The target is a protein from the PVC group of bacteria that contains a polymerase nucleotidyl transferase domain, and the binder is a nanobody.

Target sequence: MACEQAAAVYGESAMRLEELKKHTKRLCEEQHVRRLDLFGSRARHDARKGSDYDFVAEFEQLAPEEFGRYYFDLLHGLEDMLHAPVDLLTYEGIRKPALRENIERQRVKIYERQD

Starting nanobody: QVQLQESGGGLVQAGGSLRLSCAASGTISSLYFVGWYRQAPGKERELVAGIASDGSTDYADSVKSRFTISRDNAKNTVYLQMNSLKPEDTAVYYCAAVDISSPHGAYWGQGTQVTVSS

The site centres on a helical stretch of the target that includes P64, E65, F67, G68, R69, Y71, F72 and H76. Beside it lie a strand carrying L88 to T90 and the segment from E92 to L99. Residues are numbered sequentially along each chain, without an antibody numbering scheme.

Every structure and every effect on binding here is computed, and none is measured. Each variant is compared with the reference, the best design so far. The first reference is the starting nanobody, which cannot be placed reliably on the target, so its contacts are unknown.

## F33G

Suppose F33G removes an aromatic side chain from the binder's CDR1. What happens to binding?

Predicted binding decreases, and the edit is dropped. The placement stays uncertain, but glycine may cost both a hydrophobic surface and some loop rigidity.

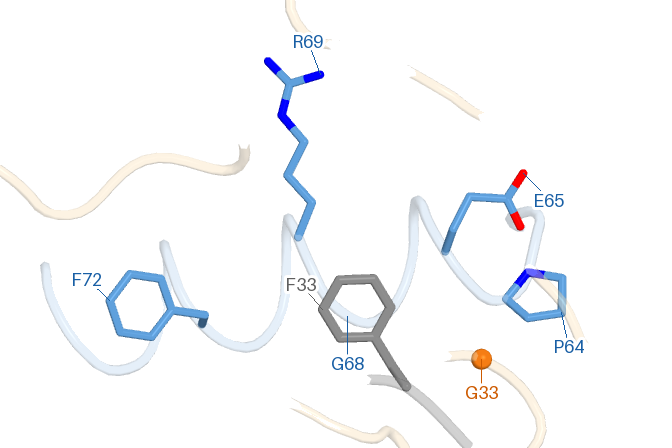
F33G near target P64, E65, G68, R69 and F72, with the old side chain gray, the new one orange and target residues blue. The close-ups each come from a single predicted structure, whose polar contacts are dashed; some don't hold up in repeat predictions, and the text doesn't count them.

## S56A

Does S56A, which takes a hydroxyl from the binder's CDR2, hurt binding?

No, predicted binding is essentially unchanged, and serine stays. With the pose still unsettled, nothing suggests that this hydroxyl matters.

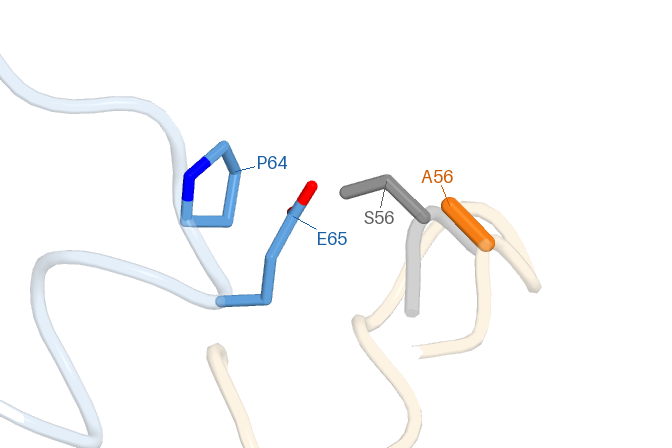
S56A beside target P64 and E65.

## D58E and G105E

D58E lengthens an acid in the binder's CDR2, and G105E adds one to CDR3. How would you characterise the outcome?

Binding is predicted to be impaired, so neither is kept. No dependable pose emerges to show whether the longer reach, the added charge or the lost glycine is responsible.

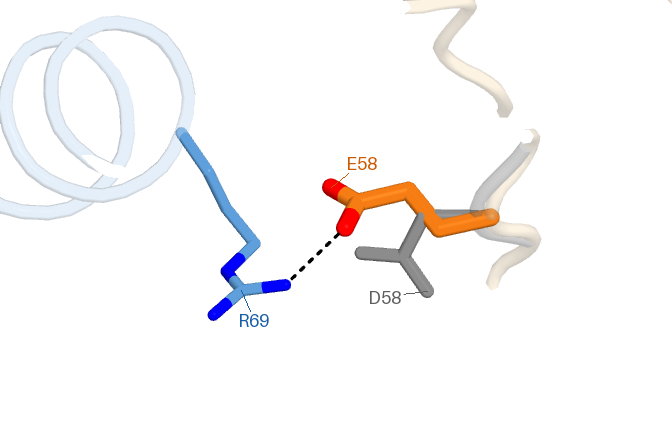
D58E near target R69, with the old binder laid onto the new pose.

## A52D and H104P

A52D puts a charge in the binder's CDR2, while H104P stiffens CDR3. Do they leave binding better or worse than the reference?

Worse, by prediction, and both are discarded. The nanobody still has no clear placement, so contacts cannot explain the decline.

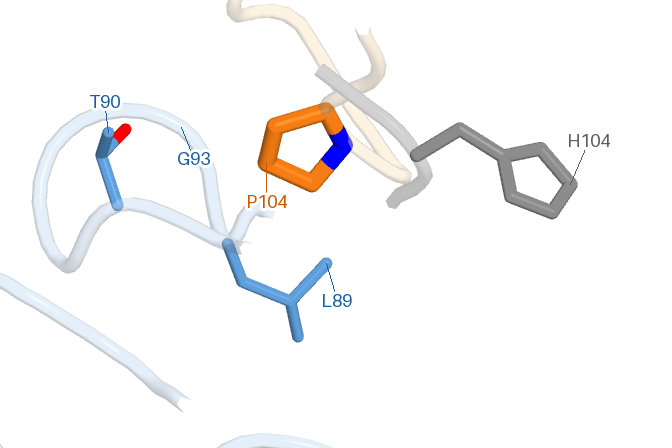
H104P near target L89, T90 and G93, with the old binder laid onto the new pose.

## D58N and G105R

Now D58N neutralises the binder's CDR2 acid and G105R adds a positive charge to CDR3. What happens to binding?

Predicted binding stays put, as does the reference. Contacts do appear, with N58 resting against target E65 and R105 grazing Y71, but they bring no evident advantage.

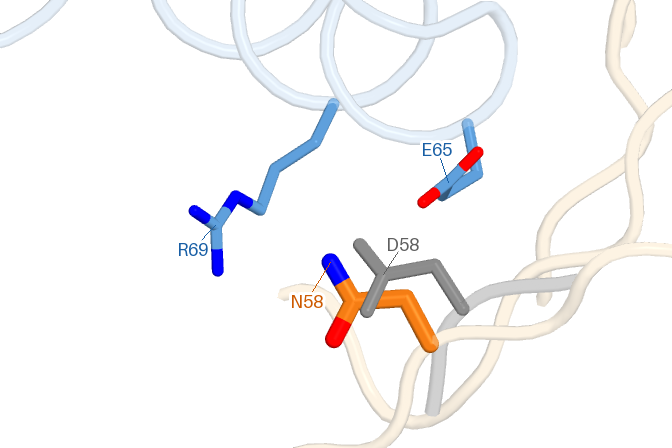
D58N with target E65 and R69.

## F33M and D54N

F33M swaps the binder's CDR1 ring for a flexible chain, and D54N removes a CDR2 charge. Does the pair hurt binding?

Yes, it hurts predicted binding and is set aside. The pose remains unresolved. A second decline on replacing F33 hints that the ring is useful, though D54N could also contribute.

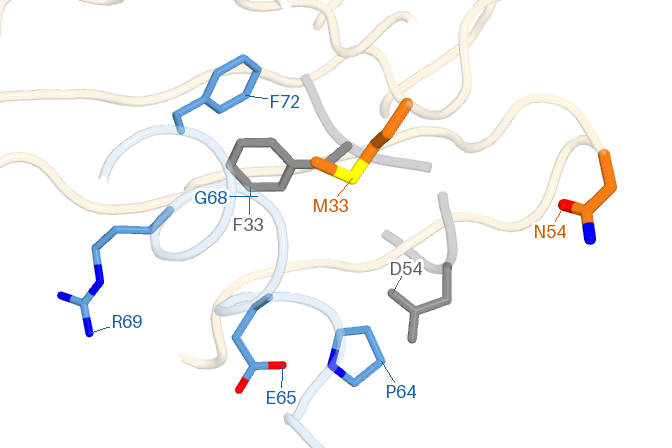
F33M and D54N near target P64, E65, G68, R69 and F72.

## H104M and G105I

H104M and G105I place hydrophobic side chains next to each other in the binder's CDR3. How would you describe their effect?

Expected binding is unchanged, and the starting design remains the reference. Extra hydrophobic surface here does not settle the nanobody onto the target.

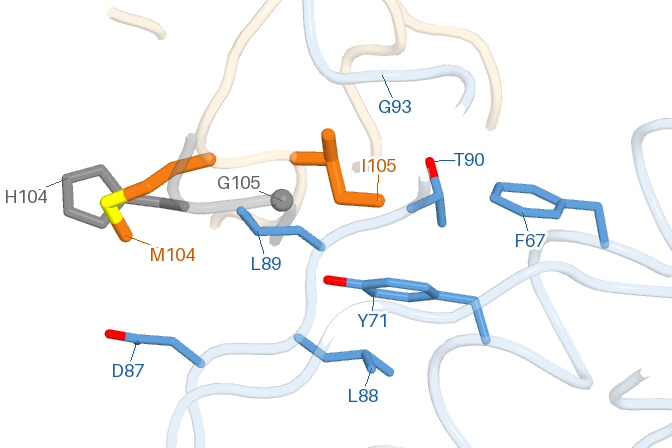
H104M and G105I near target F67, Y71, L88, L89 and T90.

## F33Y and S101Y

F33Y adds a hydroxyl to the binder's CDR1 ring, and S101Y brings a ring into CDR3. Is binding better or worse?

It is predicted to be better, and this variant becomes the reference. A defined pose appears, with Y33 lying against target E65, G68 and F72. Y101 rests on target R95 and also makes a backbone hydrogen bond to it.

Target G68 has no side chain, which plausibly lets a flat ring sit close to the helix and meet F72. Tyrosine also suits the long side chain of arginine. Since the edits arrive together, neither can claim the gain alone.

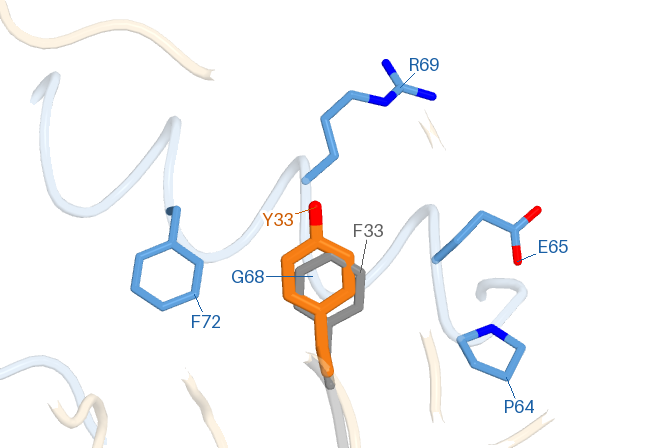
F33Y with target P64, E65, G68, R69 and F72.

## Y32D and A96S

In the new reference, the binder's Y32 in CDR1 covers target P64 and F67, and A96 at the base of CDR3 meets F72. What happens to binding with Y32D and A96S?

Predicted binding decreases sharply, and both are rejected. The defined pose is lost. Each edit puts a polar group against a nonpolar surface, a likely penalty, but their shares cannot be separated.

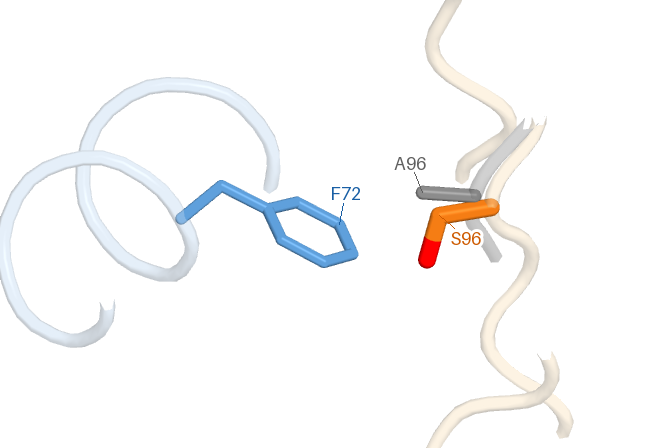
A96S near target F72, with the variant laid onto the earlier design's pose.

## D54V and H104V

The binder's D54 leans on target P64, close to the like charge of E65, while H104 just brushes L89. Do D54V and H104V hurt binding?

No, computed binding is essentially unchanged, and neither is adopted. V54 only skims P64, and V104 has the same faint contact with L89. Relief from repulsion may be offset by looser packing, or both positions may matter little.

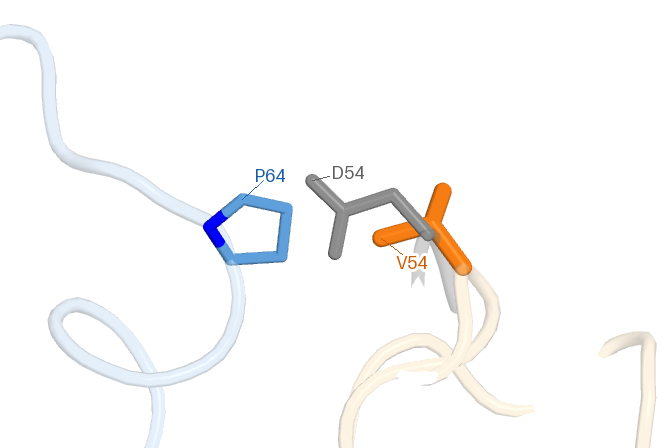
D54V beside target P64.

## D58I and I100R

The binder's D58 lies against target R69 and forms a salt bridge with it. In CDR3, I100 contacts target F67 and shares a backbone-to-backbone hydrogen bond with G93. How would you characterise the outcome of D58I with I100R?

Predicted binding improves, and both edits enter the reference. I58 lies across target E65 and R69, while R100 only grazes G93.

The contacts do not readily explain this, since a salt bridge and a hydrogen bond disappear. Isoleucine may suit the nonpolar stems of E65 and R69, and an acid near E65 may have been costly, but neither edit is tested alone.

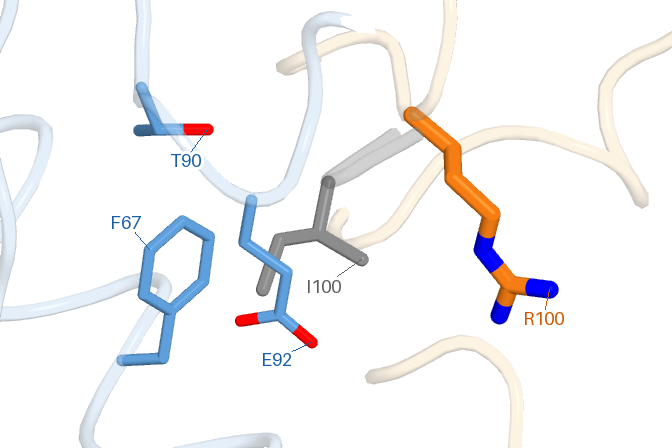
I100R with target F67, T90 and E92.

## Y101G

The binder's Y101 rests on target R95. Does Y101G leave binding better or worse than the reference?

The prediction is worse, so tyrosine stays. G101 makes only glancing contact with target G93 and R95. This single edit suggests that the ring contributes useful packing, although glycine may also loosen the loop.

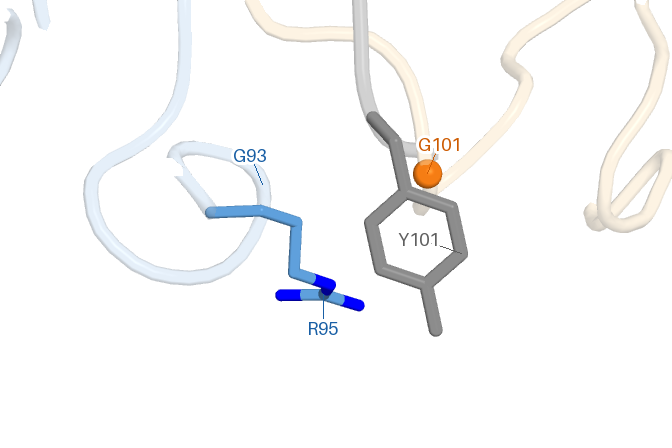
Y101G beside target G93 and R95.

## H104P

The binder's H104 still has only a light contact with target L89. What happens to binding if H104P is introduced alone?

Modelled binding stays put, and histidine is retained. P104 brushes target L88 and L89, and the binder's A106 loses a backbone hydrogen bond to target Y71, apparently at little net cost. This tolerance casts suspicion on A52D in the earlier pairing, though that was a different background.

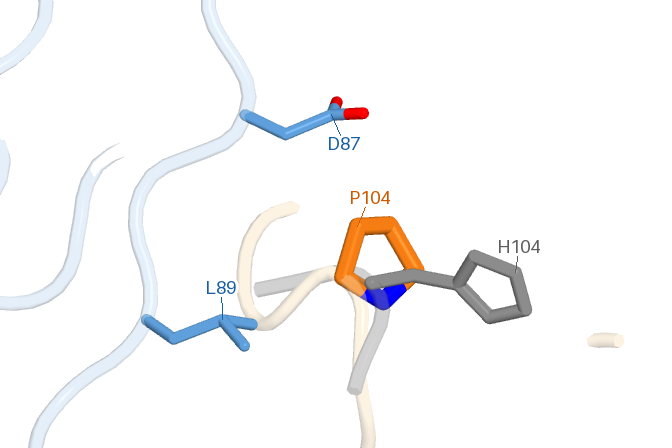
H104P near target D87 and L89.

## A52L

The binder's small A52 in CDR2 sits against target P64 and E65. Does A52L hurt binding?

Yes, it is expected to hurt, and alanine stays. L52 keeps only the P64 contact, and the pose shifts. The binder's Y33 moves onto P64, while its framework residue Y37 meets R69 and hydrogen-bonds to the backbone of E65.

Meanwhile Y32 leaves target F67, and Y33 leaves G68 and F72. Leucine probably needs more room than is available, and the new contacts seem a poor exchange for the aromatic ones.

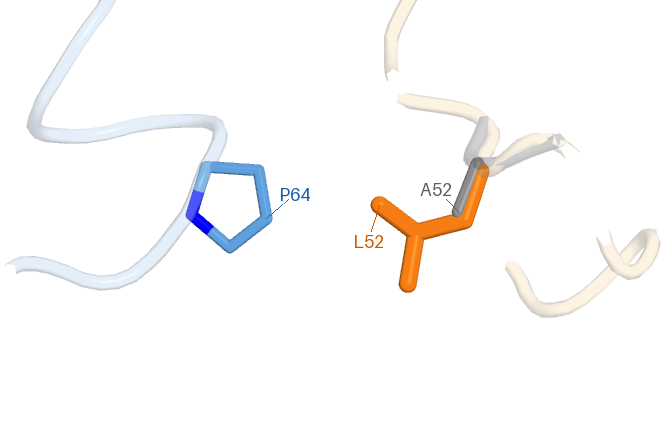
A52L beside target P64, with the old binder laid onto the new pose.

## Y32Q and Y33D

The binder's Y32 touches target F67, and Y33 spans E65, G68 and F72. How would you describe the effect of Y32Q with Y33D?

Predicted binding is severely impaired, and the pair is discarded. The nanobody no longer has a reliable placement. Losing both rings probably strips away central packing, and D33 may also be repelled by target E65.

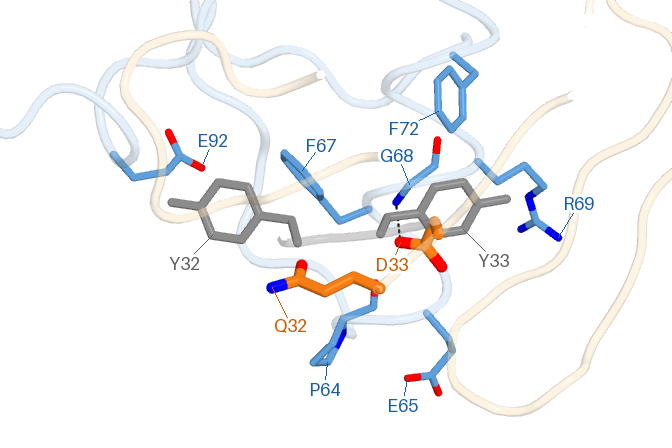
Y32Q and Y33D near target P64, E65, F67, G68 and F72.

## H104R

H104R puts a long, positive side chain where the binder's histidine skims target L89. Is binding better or worse?

Neither, as predicted binding looks about equal, and the reference stands. R104 finds no lasting partner. The binder's R100 gains packing against target F67 and a backbone hydrogen bond to T90, without a clear benefit. Position 104 appears to be peripheral.

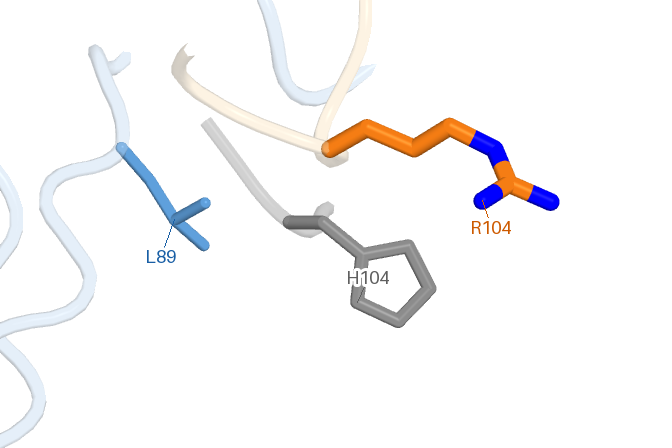
H104R near target L89.

## Y33L and A96F

The binder's Y33 and A96 both contact target F72, with Y33 also reaching E65 and G68. What happens to binding when Y33L and A96F remove one ring and add another?

Predicted binding decreases steeply, and neither is kept. The pose again becomes uncertain. Branched leucine may fit the helix less well than a flat ring, and phenylalanine may crowd F72, but either could account for the loss.

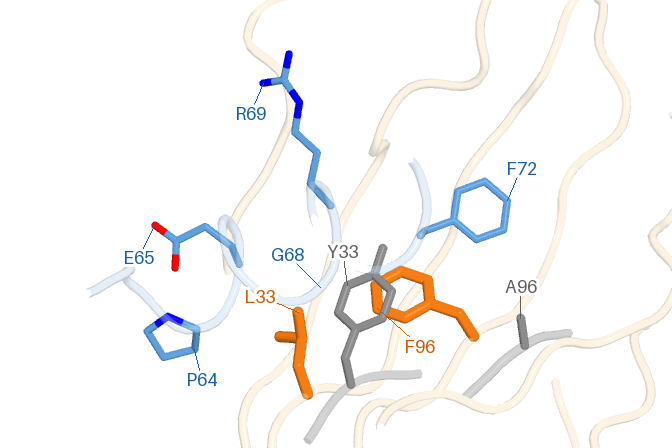
Y33L and A96F near target E65, G68, R69 and F72.

## S102L and P103W

In the binder's CDR3, S102 has no consistent target partner, and P103 lightly touches target L89 and L99. Do S102L and P103W hurt binding?

No, it is predicted to be essentially unchanged, so the reference holds. L102 settles against target T90, but W103 merely brushes L89, G93 and K96. The added bulk probably stays too exposed to help.

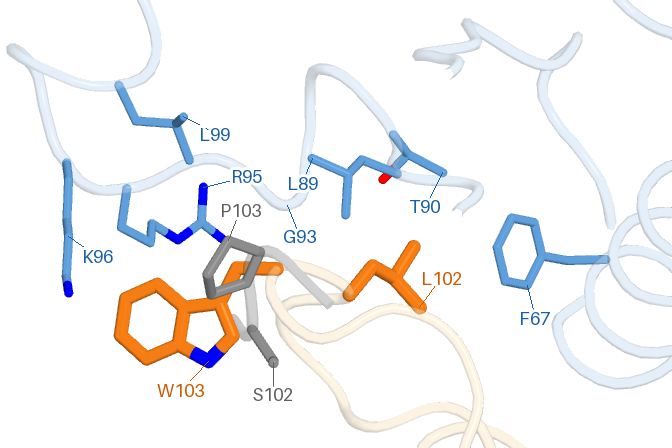
S102L and P103W near target L89, T90, G93, K96 and L99.

## Y32F

The binder's Y32 lies against target F67, and Y32F removes only its hydroxyl. How would you characterise the outcome?

Predicted binding is greatly improved, and this variant becomes the reference. F32 contacts both target P64 and F67. The binder's R100 also gains packing against F67, a backbone hydrogen bond to T90 and a backbone-to-backbone hydrogen bond with G93.

A plain ring probably nestles into this nonpolar patch without the cost of burying a hydroxyl. Some of those R100 contacts also appear with H104R, to no clear effect, so they are unlikely to be the whole explanation.

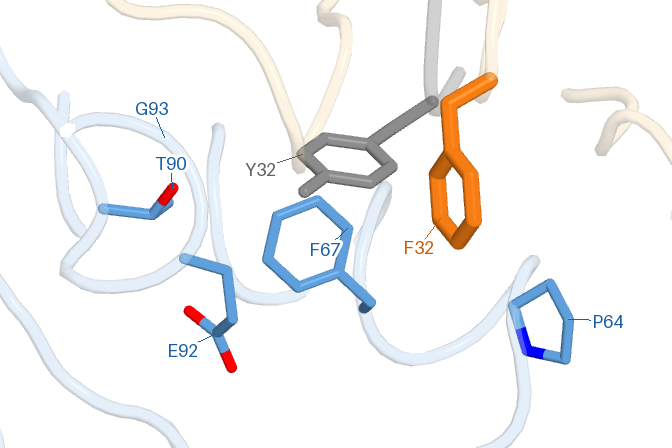
Y32F with target P64, F67, T90, E92 and G93.

## What the target asks of a binder

The best design overall carries Y32F, F33Y, D58I, I100R and S101Y. Its modelled interface is confident, and it is predicted to bind far better than the starting nanobody.

Final nanobody: QVQLQESGGGLVQAGGSLRLSCAASGTISSLFYVGWYRQAPGKERELVAGIASDGSTIYADSVKSRFTISRDNAKNTVYLQMNSLKPEDTAVYYCAAVDRYSPHGAYWGQGTQVTVSS

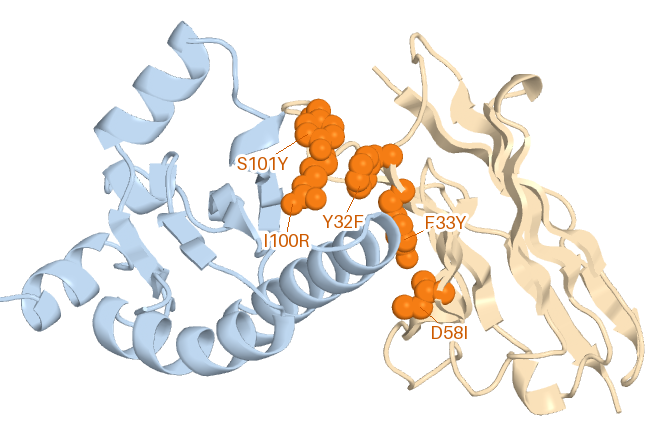
The whole final complex, with the target pale blue, the binder pale orange and side chains that differ from the start as orange spheres.

The predictions favor two aromatic rings in CDR1: phenylalanine at binder position 32 against target P64 and F67, and tyrosine at 33 across E65, G68 and F72. The binder's Y37, A96, V98, A106 and W108 gather around target F72 as well, while its framework R45 hydrogen-bonds to H76 and forms a salt bridge with E79. Apart from A96, these supporting residues are never varied.

The predictions also favor a small side chain at binder position 52 and keeping alanine at 96, although 96 is only edited in pairs. I58 and R100 are supported jointly, and in the final model I58 lies on target R69 while R100 forms a salt bridge with E92. Tyrosine is preferred to glycine at 101, where it ends up against E92 too.

Extra bulk at binder positions 102 to 104 brings no predicted gain. The changes to avoid are those that remove the CDR1 rings, bring polar groups onto the target's P64 and F67 patch, or crowd the binder's close approach to the helix.